User: The target is the epsilon chain of ATP synthase from a glaucophyte cyanelle: MSLDVRVIAPNKVIWAKNAEEVILPSQSGMLGILTSHAPLYTALNTGVMKIRNETGWTSIVVMGGFVEVEKNEVLVLVNAGEYVDEIDLSAAKKDVEKALETFNSAEAPKEKEEAAEFLKYAQARLKAVVDK

The starting binder is a nanobody, numbered sequentially along its chain: QVQLVESGGGLVQAGGSLRLSCAASGSISNIDHRGWYRQAPGKQRELVAAILRRGHIYYADSVKGRFTLSRDNAKNTVYLQMNSLKPEDTAVYYCNVLKGEFYWGQGTQVTVSS

Predicted complex (target, then binder):
Amino acid sequence: MSLDVRVIAPNKVIWAKNAEEVILPSQSGMLGILTSHAPLYTALNTGVMKIRNETGWTSIVVMGGFVEVEKNEVLVLVNAGEYVDEIDLSAAKKDVEKALETFNSAEAPKEKEEAAEFLKYAQARLKAVVDK
Amino acid sequence: QVQLVESGGGLVQAGGSLRLSCAASGSISNIDHRGWYRQAPGKQRELVAAILRRGHIYYADSVKGRFTLSRDNAKNTVYLQMNSLKPEDTAVYYCNVLKGEFYWGQGTQVTVSS
């Protein structure tokens, strides 16, 4: 018995394969999903999610989102997402610098909040690449 | 194949309302989700609202409480009721079906003047 897992960003399907375990960055900490998990609908923080299948673990950095779990189906909707293995270290460092500049220059409350979320995403991307 | 036709976009003053419609034709059984995305100039396309496979409805934080997604299964149509519109809601709105792959409508322009 396995999980039917889909990870979806606005313009692409990032993952659509069966898995044995999914680990998600929930608001209260890491959330682990195995087969026969009770129904669950919850928001996700920006951070790294992990998916385990027969070939091992795959890490995906995600920017905010939502997860729906029911009947061994896991649907993860994210605002952005990337495989950690595909992230270039030099680009990740530059992206943090740009995101910080944008955050520091934002004045309107909504723009500041949006810039803060992008900064979190950039920082998570860099940390994920450094830690691999 | 899935074909999608949007309607209902236009120009509206801030605080106003619009209702978008998206009629689908073709095979739409066994879908992952359907709903609405939007793209403002110079920004990435973002998810606005979607009805998930199990019937739950997701809303982006920026539209919660203002937008309502609904459907009419007999007409194979989803609707996006947009209330209390703001200039930052200005974008091209695309309806979408995810069935193994993304299917998009042509988009409908929504412009909110201040």
């Amino acid at each position: 018995m396995s999980l039917d897992v889909r990870v979806i960003a606005p313009n692409k399907v990032i993952w659509a394969k069966n898995a044995e375990e999914v680990i998600l960055p929930s608001q209260s900490g890491m959330l682990g999903i195995l087969t026969s998990h009770a129904p669950l609908y919850t928001a996700l923080n920006t951070g790294v999610m992990k998916i385990r299948n027969e070939t091992g673990w795959t890490s995906i950095v995600v920017m905010g989102g939502f997860v729906e779990v029911e009947k061994n189906e896991v649907l993860v909707l994210v605002n952005a997402g990337e495989y950690v293995d595909e992230i270039d270290l030099s680009a990740a460092k530059k992206d943090v610098e740009k995101a910080l500049e944008t955050f520091n220059s934002a004045e309107a409350p909504k723009e500041k909040e949006e810039a803060a979320e992008f900064l979190k995403y950039a920082q998570a991307r860099l940390k994920a690449v450094v830690d691999k | 194949q899935v074909q999608l036709v949007e309607s209902g976009g236009g120009l509206v003053q801030a605080g106003g309302s619009l209702r978008l419609s998206c009629a689908a034709s073709g095979s739409i059984s066994n879908i992952d989700h359907r709903g609405w995305y939007r793209q403002a100039p110079g920004k990435q396309r973002e998810l606005v609202a979607a009805i998930l496979r199990r019937g739950h409805i997701y809303y982006a934080d920026s539209v919660k409480g203002r937008f309502t997604l609904s459907r009419d299964n007999a007409k194979n149509t989803v609707y996006l009721q947009m209330n209390s519109l703001k200039p930052e809601d200005t974008a091209v709105y695309y309806c979408n079906v995810l069935k193994g792959e993304f299917y998009w409508g042509q988009g409908t322009q929504v412009t909110v003047s201040s």

What site are we looking at?

Model: Mainly the target's strands, including R6, I8, V13, Y41, F66, E68, E70, E73, L75 and L77, plus loop residues P10 and K71 and helical K110 and E114. The structures and binding effects here are presumably reasonable estimates, but all are computed, not measured. Each mutant is compared with the template, the best design so far. Initially that is the starting nanobody, which has no reliable placement on the target, so its residues have no assignable contacts.

User: Say we engineer R to M at position 34, in CDR1, and R to A at position 54, in CDR2. Gain, loss, or no real change in predicted binding?

Model: No real change. Two positive charges go, but the binder's placement stays uncertain, and we keep the template.

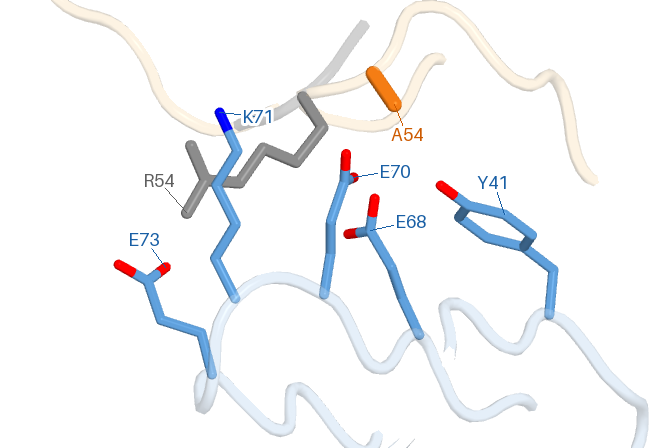
R to A at position 54, with the old side chain gray, the new one orange, and target residues including E68, E70 and E73 blue. Here and below, any dashes link polar atoms that lie close in one sampled model; a bond that most other predictions lack is treated as absent in the text.

User: Does D to S at position 32, in CDR1, with F to A at position 102, in CDR3, impair binding?

Model: Yes, predicted binding is impaired. The mutant gives up a charge and an aromatic ring, but without a dependable pose neither loss can be blamed.

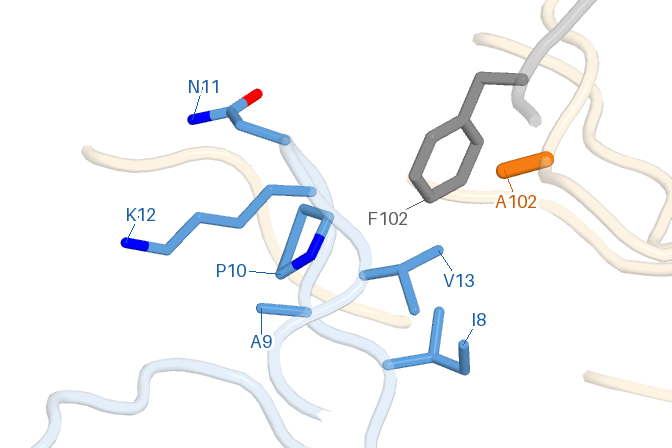
F to A at position 102, with target I8, P10 and V13.

User: Does H to Y at position 33, in CDR1, with Y to D at position 58, in CDR2, weaken or strengthen the association?

Model: It weakens it, in the prediction. One ring grows and another gives way to an acid, with no trustworthy contacts to explain the decline.

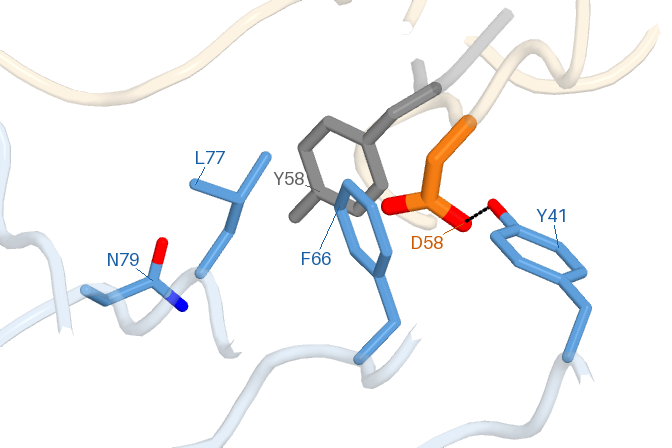
Y to D at position 58, with target Y41, F66 and L77.

User: Say we make R to N at position 54 and, in CDR3, L to H at position 98. Gain, loss, or no real change?

Model: A predicted loss. Position 54 sheds its charge and 98 becomes more polar, while the pose remains unresolved.

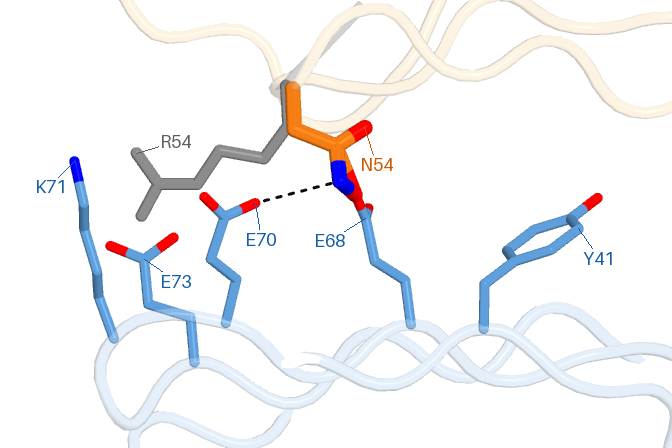
R to N at position 54, with target E68, E70 and E73.

User: Does R to N at position 53, in CDR2, with F to Y at position 102 impair binding?

Model: Yes, modelled binding suffers. A charge is removed and a hydroxyl added, but no clear interface shows which matters.

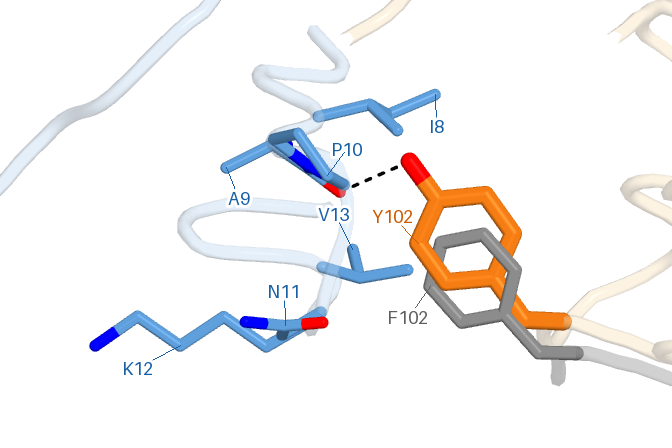
F to Y at position 102, with target I8, A9 and P10.

User: Does D to T at position 32 with F to I at position 102 weaken or strengthen the association?

Model: Neither, by the prediction. These two branched side chains leave the binder's position unsettled, and the template stays.

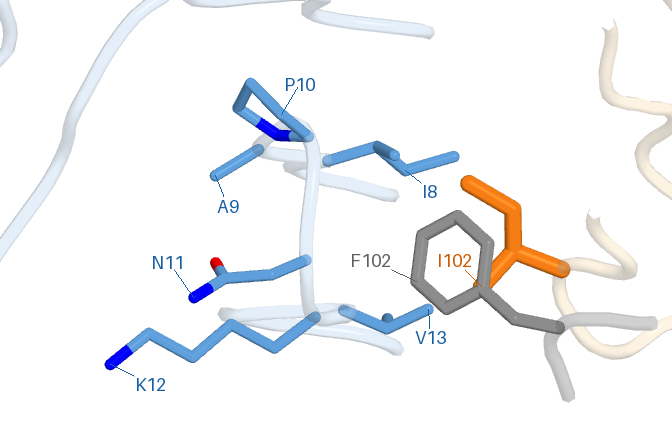
F to I at position 102, with target I8, P10 and V13.

User: Suppose we introduce R to Q at position 54 and Y to R at position 58. Gain, loss, or no real change?

Model: A computed loss. This effectively moves a positive charge along CDR2 and removes a ring, again without a reliable pose to interpret.

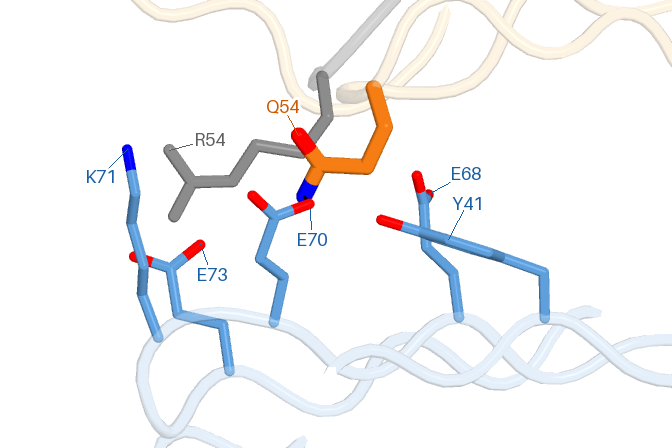
R to Q at position 54, with target E68, E70 and K71.

User: Does Y to F at position 58 with F to L at position 102 impair binding?

Model: No, predicted binding is about the same. Both positions stay hydrophobic, no definite interface emerges, and neither replacement is kept.

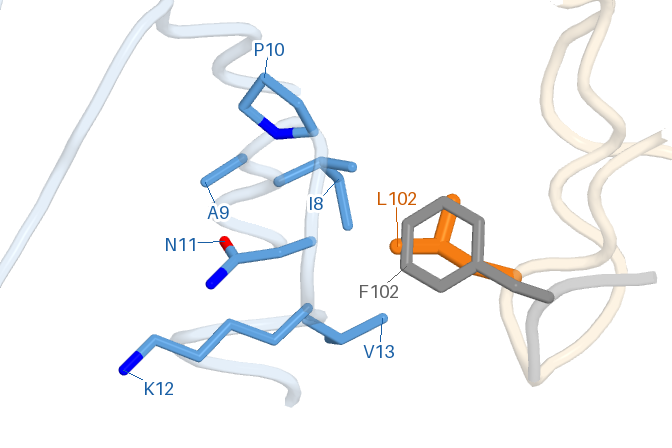
F to L at position 102, with target I8, P10 and K12.

User: Does H to M at position 56, in CDR2, with L to I at position 98 weaken or strengthen the association?

Model: It is predicted to weaken it. Position 56 loses a hydrogen-bonding ring and 98 changes shape, but the uncertain placement leaves the cause open.

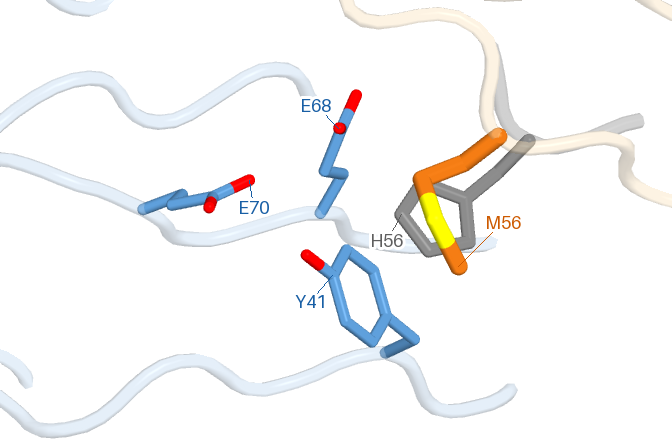
H to M at position 56, with target Y41, E68 and E70.

User: Say we engineer H to F at position 33 and, in CDR2, L to S at position 52. Neither old residue has a known partner. Gain, loss, or no real change?

Model: A predicted gain, and the binder now takes a defined pose. Its F33 rests against target L77, while its S52 hydrogen-bonds to target E68. A nonpolar ring plausibly suits the leucine, and a small hydroxyl suits the acid, though their shares cannot be separated. This mutant becomes the template.

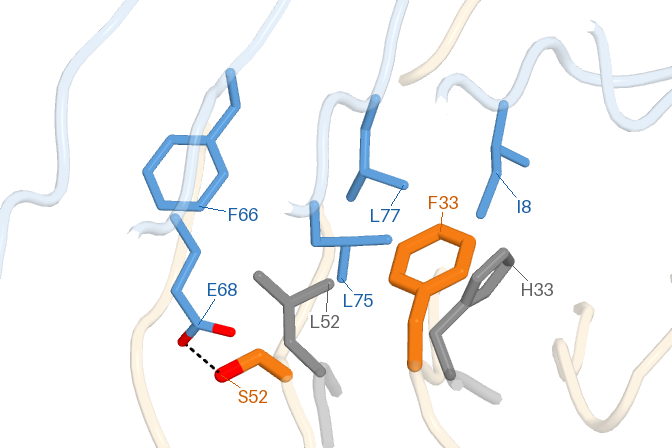
L to S at position 52 and H to F at position 33, with target E68, L75 and L77.

User: In this template, binder Y58 lies against target G65 and F66, and binder L98 against I8. Does Y to R at position 58 with L to N at position 98 impair binding?

Model: Yes, predicted binding is impaired, and the pose becomes uncertain again. Putting charged or polar groups against nonpolar surfaces probably undermines the packing, although either replacement could be responsible. Both are discarded.

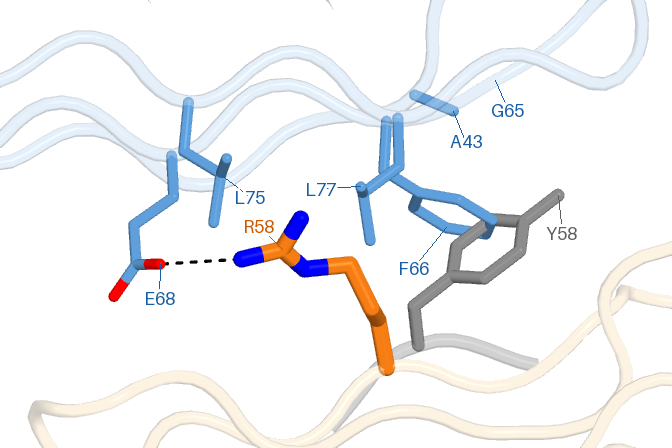
Y to R at position 58, with target G65, F66 and L77.

User: Binder Y58 still meets target G65 and F66, and binder F102 touches I8, P10, N11 and K12. Does Y to F at position 58 with F to H at position 102 weaken or strengthen the association?

Model: It strengthens the modelled association. Binder F58 packs against target F66, and H102 keeps contact with I8 and P10 while hydrogen-bonding to the backbone of A9. The pose also shifts: binder F33 reaches target L75, L47 meets F66, and R54 forms a salt bridge with E68. Histidine may help by combining a flat ring with a polar anchor, but the gain belongs to the pair. Both enter the template.

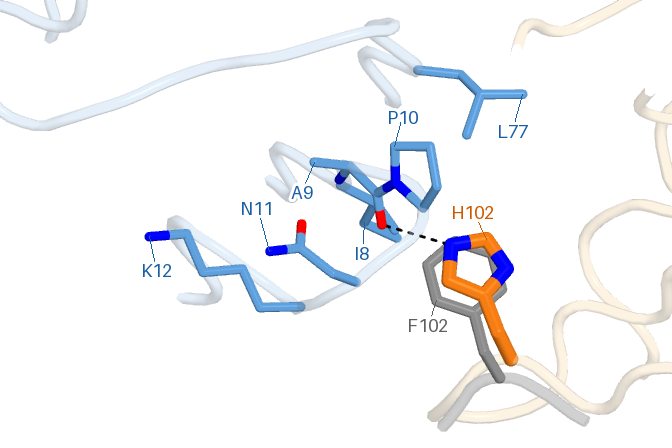
F to H at position 102, with target I8, A9 and P10.

User: Binder R54 now makes salt bridges with target E68, E70 and E73, and H102 has its hold on I8, A9 and P10. Say we make R to G at position 54 and H to F at position 102. Gain, loss, or no real change?

Model: A large predicted loss. Binder G54 only grazes target E68, and F102 lies against I8, A9 and P10 without the backbone hydrogen bond. Losing both the charge pairing and that anchor likely explains the drop, and glycine may also loosen the loop. The template stands.

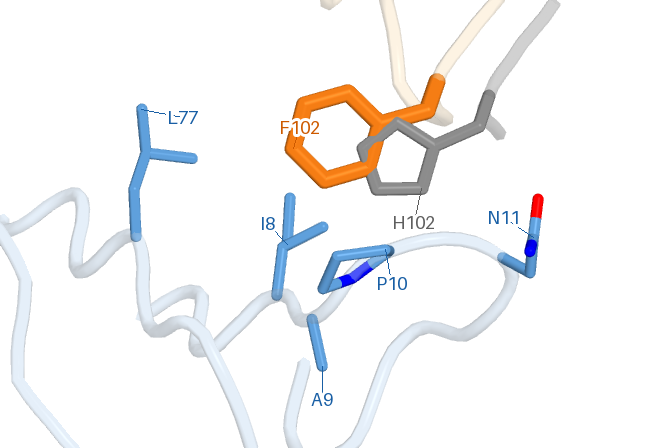
H to F at position 102, with target I8, A9 and P10.

User: Binder D32 forms a salt bridge with target R6, and L98 touches I8. Does D to L at position 32 with L to F at position 98 impair binding?

Model: No, it greatly improves predicted binding. Binder L32 settles against target L75, F98 spans I8 and V13, and F33 now reaches I8 too. Meanwhile, binder R54 loses its salt bridges to target E68 and E70 and comes up against the similarly charged K71. Fuller coverage of the hydrophobic strands apparently outweighs these costs and the lost R6 bridge. The two replacements share the credit and join the template.

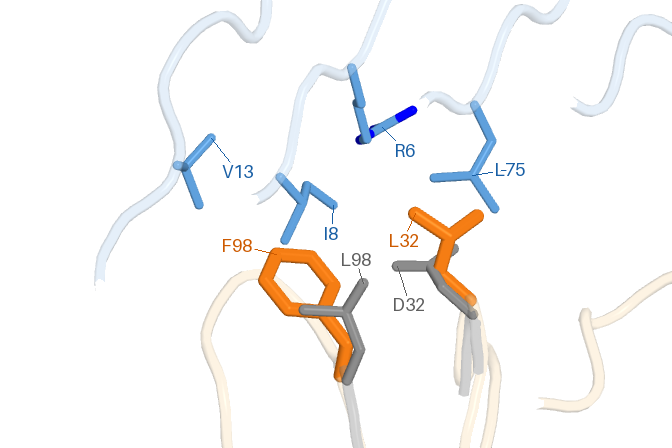
L to F at position 98 and D to L at position 32, with target R6, I8, V13 and L75.

User: Binder S52 hydrogen-bonds to target E68, while R54 lies along E68, E70 and K71 and pairs with E73. Does S to L at position 52 with R to A at position 54 weaken or strengthen the association?

Model: It weakens the predicted association, so the template is unchanged. Binder L52 contacts target F66, E68 and L75, and L47 reaches L77, but A54 only brushes E68 and E70. The E73 bridge from position 54 is gone, as are the hydrogen bonds from binder S52 and H56 to E68. Extra packing probably cannot compensate for depriving these acids of polar partners.

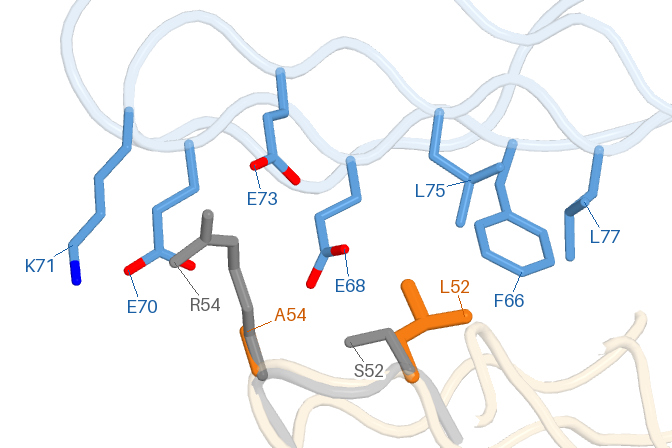
R to A at position 54 and S to L at position 52, with target E68, E70, E73 and L75.

User: Which design is best overall?

Model: The template carrying L32, F33, S52, F58, F98 and H102, which has a confidently modelled interface and far better predicted binding than the start: QVQLVESGGGLVQAGGSLRLSCAASGSISNILFRGWYRQAPGKQRELVAAISRRGHIFYADSVKGRFTLSRDNAKNTVYLQMNSLKPEDTAVYYCNVFKGEHYWGQGTQVTVSS

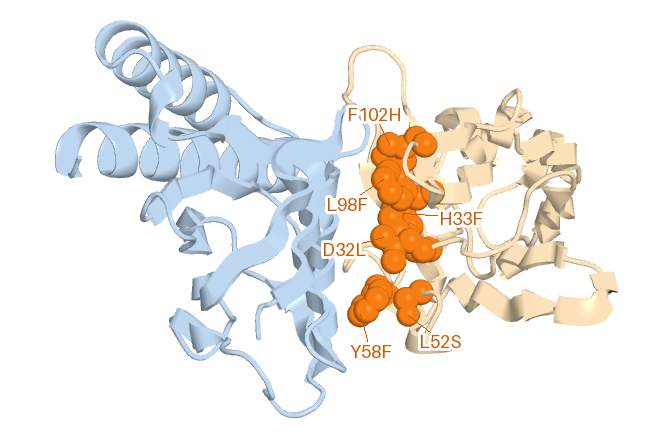
The whole final complex, with the target pale blue, the binder pale orange, and side chains that differ from the start as orange spheres.

User: What does this target want from a binder?

Model: The predictions favor hydrophobic side chains over its nonpolar strands: binder L32, F33 and F98 covering target I8, V13, L75 and L77, and binder F58 and L47 against F66. At 102 they favor a ring that can also hydrogen-bond to the target's A9 backbone. The acidic patch calls for polar partners, with binder S52 and H56 bonding to E68, and R53 and R54 pairing with E73. The framework contributes too, with Y37 and W104 on target P10 and K43 bridging to E114.

The predictions disfavor charged or polar side chains at 58 and 98, a bulky nonpolar one at 52, and shortening R54 once it faces the acids. Since replacements come in pairs, these preferences are inferences. A salt bridge need not be preserved at all costs: the one to target R6 appears expendable when hydrophobic coverage improves.